Side-chain replacements in a minibinder against a halobacterial TAT protein

The target is the TAT (twin-arginine translocation) pathway signal sequence protein from Halobacteria.

Target sequence: MSPQTRRSVLRSLGAAGAVVGVTGNAIAGGRGAADHHKKLAAVRRATRKYQDVAKAEADGYVTDGHCVAHPQGKGAMGVHYVNFLDANGNPTHLDNSLDPMNPEVLVYEPNNGNMNLVAVEWISTEPFTMFGHESHEGPGPWYSLHAWLWKANPNGTFANFNPNVDCSNGE

Starting binder sequence: MLRPAQEILLALWQYATFGIPFDEEKVNKLIDQYPSEETRKQLKKKVKEFLKVAFKDPEKFVEVLKQIVELQK

The two are predicted to dock like this:
Amino acid sequence: MSPQTRRSVLRSLGAAGAVVGVTGNAIAGGRGAADHHKKLAAVRRATRKYQDVAKAEADGYVTDGHCVAHPQGKGAMGVHYVNFLDANGNPTHLDNSLDPMNPEVLVYEPNNGNMNLVAVEWISTEPFTMFGHESHEGPGPWYSLHAWLWKANPNGTFANFNPNVDCSNGE
Amino acid sequence: MLRPAQEILLALWQYATFGIPFDEEKVNKLIDQYPSEETRKQLKKKVKEFLKVAFKDPEKFVEVLKQIVELQK
């Protein structure tokens, strides 16, 4: 497990072809990827207050407590707290006018009567791209994107289901 | 009226998105909080229309949802 690097070994093996496999495996994230990580970090900071679910409720997010599990037992999405209307009752999310810093949905994992924030989510009636990632078509008649900023998702930061989220813990 | 409007939209969204059974009694109680009888009648009618199109016609679904939001103002 030594940090003696495979880079050293690969360099000596690929004398004339040092460019071969090693550089081909390093798909560099360009300037766009670095910018997306900064924006995701900003979203994470902006939504930290919602680790306290009472603050989400105070800001108008509503839920019925239903936890959405994967239909084949492969984890879950969680409990959706949704906020579709601005303070004046106008819809802010029925077109492509999305604000990454103000997600329509906060997603929680239930845990023995508590709610643990696991993800944020944007939804739209039109396709969108955010953080360099295209929205998912669905579930349902929407376009949506999860960002698993509060619980790591082995399926990827933007996947719909997280195998590590468990709906049975607080139902 | 903001909270009841959001809760009605939540019920519609969860039904259309995840197939979570629509609780008509709860939604009707939320609609009954609206002071105008005409608004209550139109909301109940549009919610029924929404339920018919939610899985079948995405363009009509969006249009009916926008009409529900407008009625809730």

Every binding outcome here comes from a predicted score, and the structures too are computed, not measured.

What does replacing Q with M at position 14, in the binder's first helix, do? The modelled interface improves. Glutamine hydrogen-bonds to target D64, whereas methionine lies against both D64 and H66, which suggests that a flexible nonpolar chain suits this patch. M14 is carried forward.

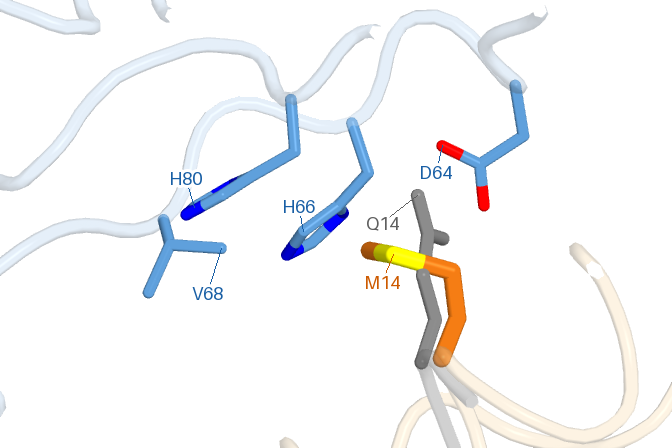
Q to M at position 14, with the old side chain gray, the new one orange and target D64, H66, V68 and H80 blue. Dashes in these pictures mark polar contacts in a single prediction; the text counts only contacts that most of the models share.

How does Y to V at position 15, next along the helix, fare? Predicted binding is about the same as for the best design so far. Neither residue keeps a steady hold on the target, which probably explains the indifference despite a few contact shifts elsewhere. Y15 stays.

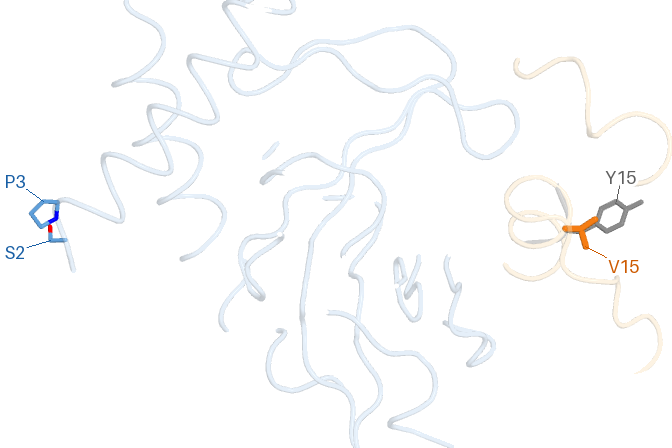
Y to V at position 15, with target S2 and P3.

What about Q to H at position 6, early in the first helix? This step is predicted to diminish binding. Glutamine hydrogen-bonds to target N83 and the backbone of F84 and L85, while histidine loses those bonds and touches only target V62 and L85. Its rigid ring may fit the site poorly, so the lost bonds need not be the cause. Q6 stays.

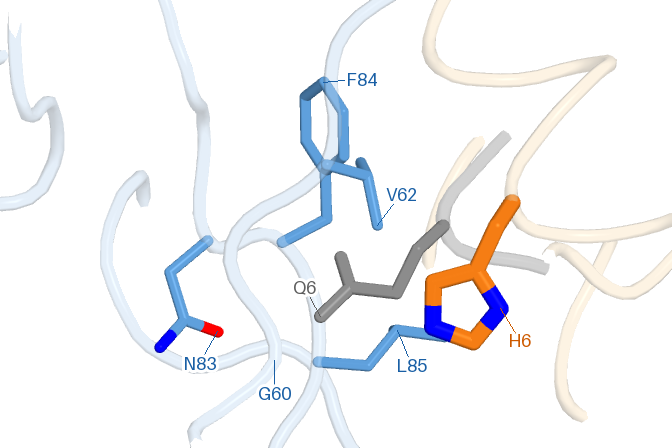
Q to H at position 6, with target V62, N83, F84 and L85.

What follows from T to S at position 17, late in the first helix? The variant is superior by the score. Threonine rests on target P139 and W142 and hydrogen-bonds to W142, yet serine only grazes the pair. The contacts do not explain the gain, though losing threonine's branch near the backbone may ease the helix or relieve crowding. S17 joins M14 in the best design so far.

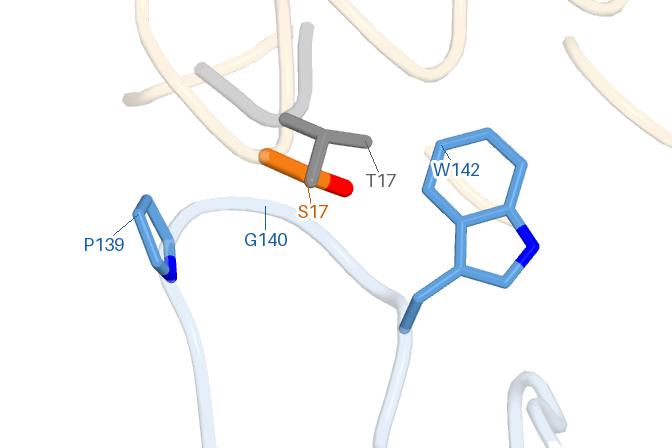
T to S at position 17, with target P139, G140 and W142.

Does P to K at position 58, in the fourth helix, make a difference? The score hardly moves. Proline has no steady partner here, whereas lysine reaches target P141 and Y143, forms a salt bridge with E137 and hydrogen-bonds to the backbone of G138 and G140. The cost of ordering lysine and stripping away its water may cancel these gains. P58 is retained.

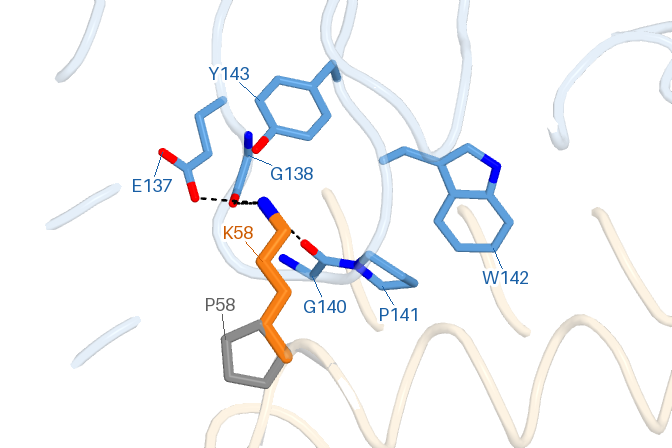
P to K at position 58, with the old binder laid onto the new pose beside target E137, G138, G140, P141 and Y143.

What happens with V to L at position 62 of the binder, also in the fourth helix? The replacement is computed to be unfavorable. Leucine keeps valine's contact with target T125 and adds L94, but binder K66 loses L94 and binder Q6 loses its hold on target F84. The longer side chain may nudge the binder out of its seat, and valine stays.

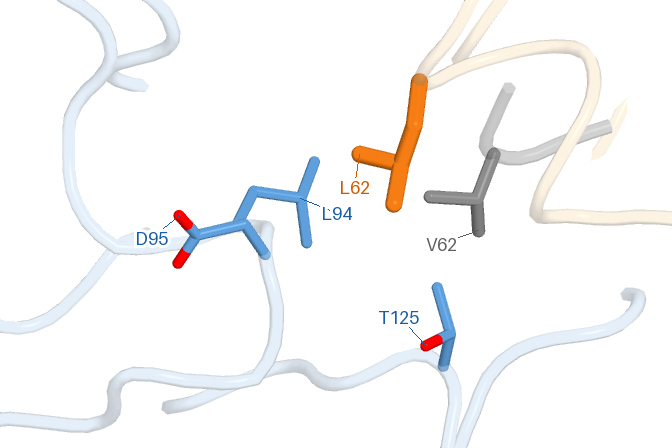
V to L at position 62, with the old binder laid onto the new pose beside target L94, D95 and T125.

And V to M at position 69, farther along that helix? The modelled interface deteriorates. Both residues touch target P91 and L94, so methionine gains no partner, while binder Q6 no longer rests against target F84 and binder K66 parts from target L94. A long chain may fit less well here than a compact one. V69 stays.

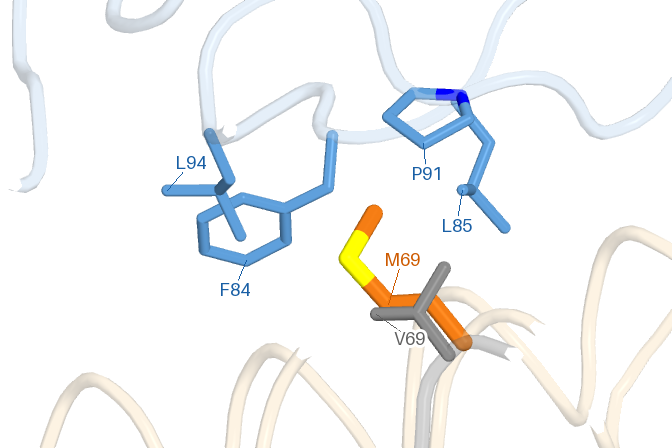
V to M at position 69, with target F84, L85, P91 and L94.

How does S to Q at position 17 compare? It is about level with the best design so far. Where serine makes only glancing contact, glutamine lies against target G140 and W142 and hydrogen-bonds to the W142 backbone. Extra contact seems to count for little here, and what the two share, no branch near the backbone, may matter more. S17 remains.

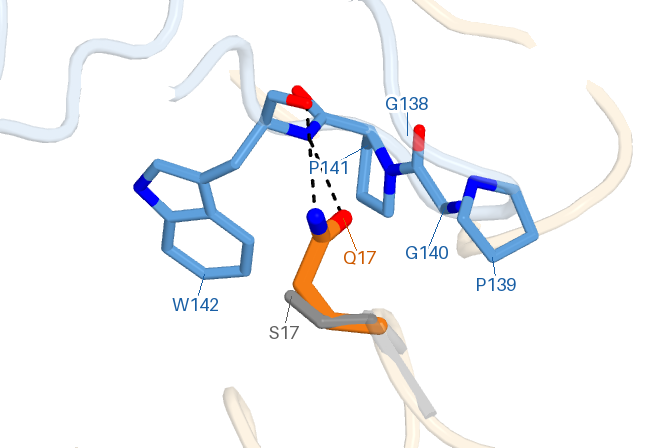
S to Q at position 17, with target P139, G140, P141 and W142.

What comes of F to A at position 61, in the fourth helix? This step is predicted to boost binding. Phenylalanine touches target P141 and W142, and alanine only P141. However, binder A16 gains a backbone-to-backbone hydrogen bond with target G140, and binder F50 and P58 now meet P141. Removing the ring plausibly lets this target loop settle closer. A61 is carried forward with M14 and S17.

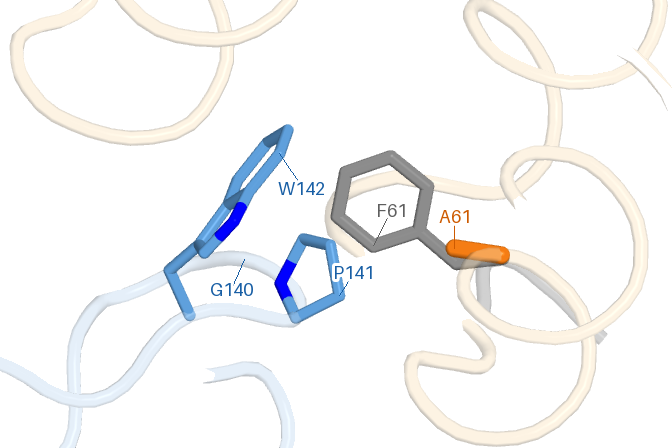
F to A at position 61, with target G140, P141 and W142.

What is the effect of L to A at position 9, in the first helix? It is predicted to destabilize the complex greatly. Leucine covers target F84 and L85, while alanine reaches only F84. The binder shifts position, and its Q6 loses hydrogen bonds to target N83 and F84. Leucine appears to be a hydrophobic anchor for the helix, and it stays.

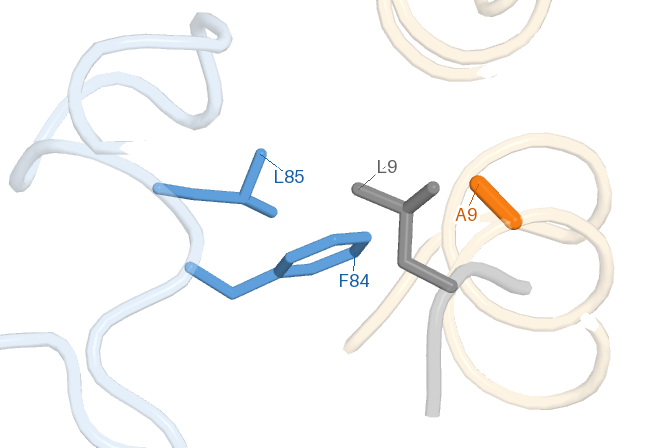
L to A at position 9, with target F84 and L85.

Where does V to I at position 69 lead? Predicted binding is essentially unchanged. In the current model valine touches only target P91, and isoleucine adds L94. Isoleucine shares valine's branched shape, which may be why it is tolerated where methionine is not. V69 is retained.

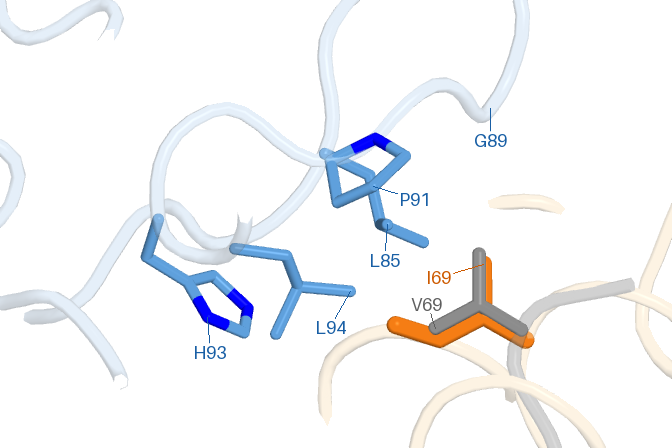
V to I at position 69, with target L85, P91 and L94.

How about L to F at position 10, midway along the first helix? The replacement is computed to be neutral. Both side chains contact target V62, T63, D64, V82 and F84, although with phenylalanine, binder M14 loses touch with D64. The patch seems to accept either hydrophobic residue without rewarding the larger one. L10 stays.

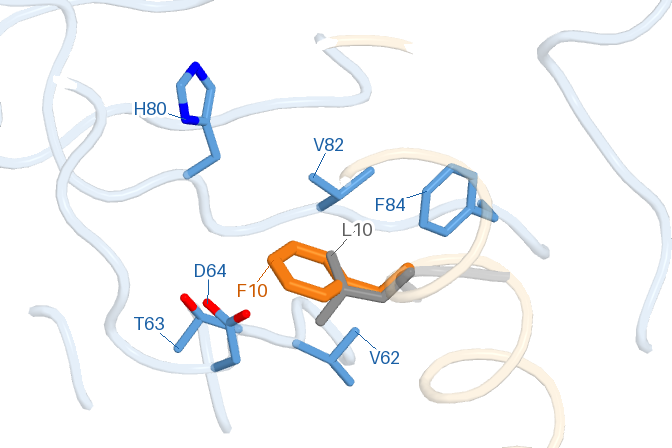
L to F at position 10, with target V62, T63, D64, V82 and F84.

What does Q to N at position 6 bring? The modelled interface holds about steady. The shorter amide keeps hydrogen bonds to target N83 and the backbone of G60 and F84, and trades the backbone bond to L85 for one to V82. That similar network probably explains the tie, despite a few losses elsewhere. Q6 remains.

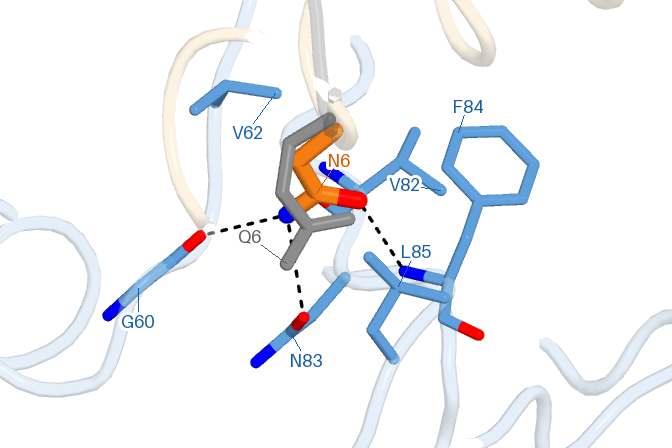
Q to N at position 6, with target G60, V82, N83, F84 and L85.

And what of Q to L at position 6? It scores about the same as the best design so far. Leucine gives up the side-chain hydrogen bonds but nestles against target V62, F84, L85 and P91, and binder L2 and A5 also reach P91. Nonpolar contact apparently compensates, which points to shape as histidine's problem. Q6 is kept.

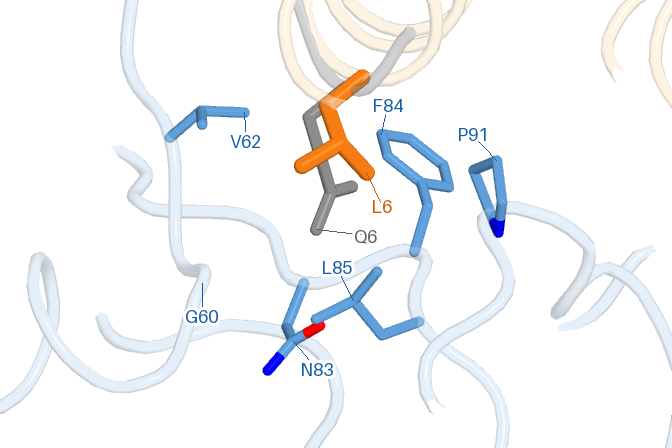
Q to L at position 6, with target V62, F84, L85 and P91.

What results from P to I at position 58? There is no clear change in predicted binding. Isoleucine keeps proline's contact with target P141 and adds G140, which binder F55 now touches too. As with lysine, more contact from this position brings no evident benefit, and P58 stays.

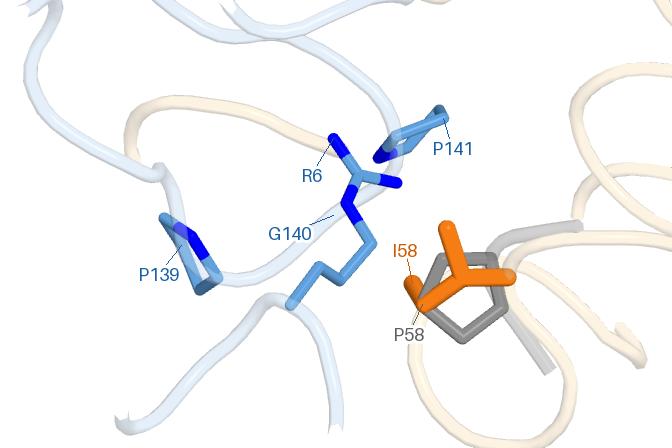
P to I at position 58, with target P139, G140 and P141.

Which design ranks highest overall? It is the one combining Q to M at position 14, T to S at position 17 and F to A at position 61. It is far superior to the start by the score, and its interface is predicted with confidence.

Final binder sequence: MLRPAQEILLALWMYASFGIPFDEEKVNKLIDQYPSEETRKQLKKKVKEFLKVAFKDPEKAVEVLKQIVELQK

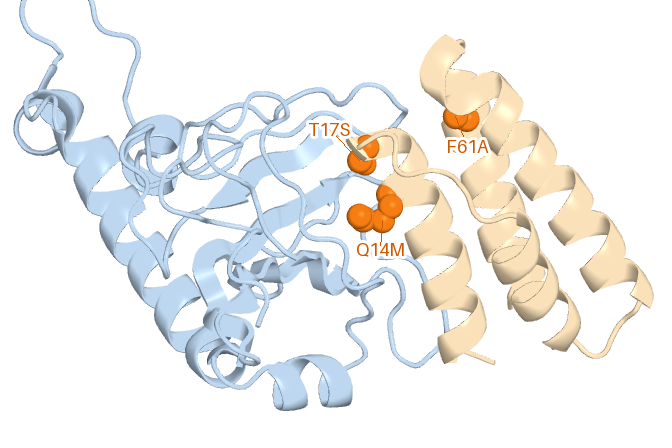
The whole final complex, with the target pale blue, the binder pale orange and the side chains that differ from the start as orange spheres.

What, then, does this target want from a binder? The predictions favor a largely hydrophobic face on the first helix. Binder L9 on target F84 and L85 is the clearest anchor, position 10 takes leucine or phenylalanine, and methionine is preferred to glutamine at 14, against target D64 and H66. Position 6 accepts a hydrogen-bonding amide or leucine. Binder W13 and F18, never varied, add aromatic contact around target H80.

Beside the target loop from P139 to W142, the predictions favor alanine at binder position 61 and serine or glutamine at 17, while added contacts from 58 earn nothing evident. Near target P91, L94 and T125, they favor valine at binder position 62 and valine or isoleucine at 69. They argue against histidine at 6, threonine at 17, phenylalanine at 61, leucine at 62, methionine at 69 and, most strongly, trimming L9 to alanine.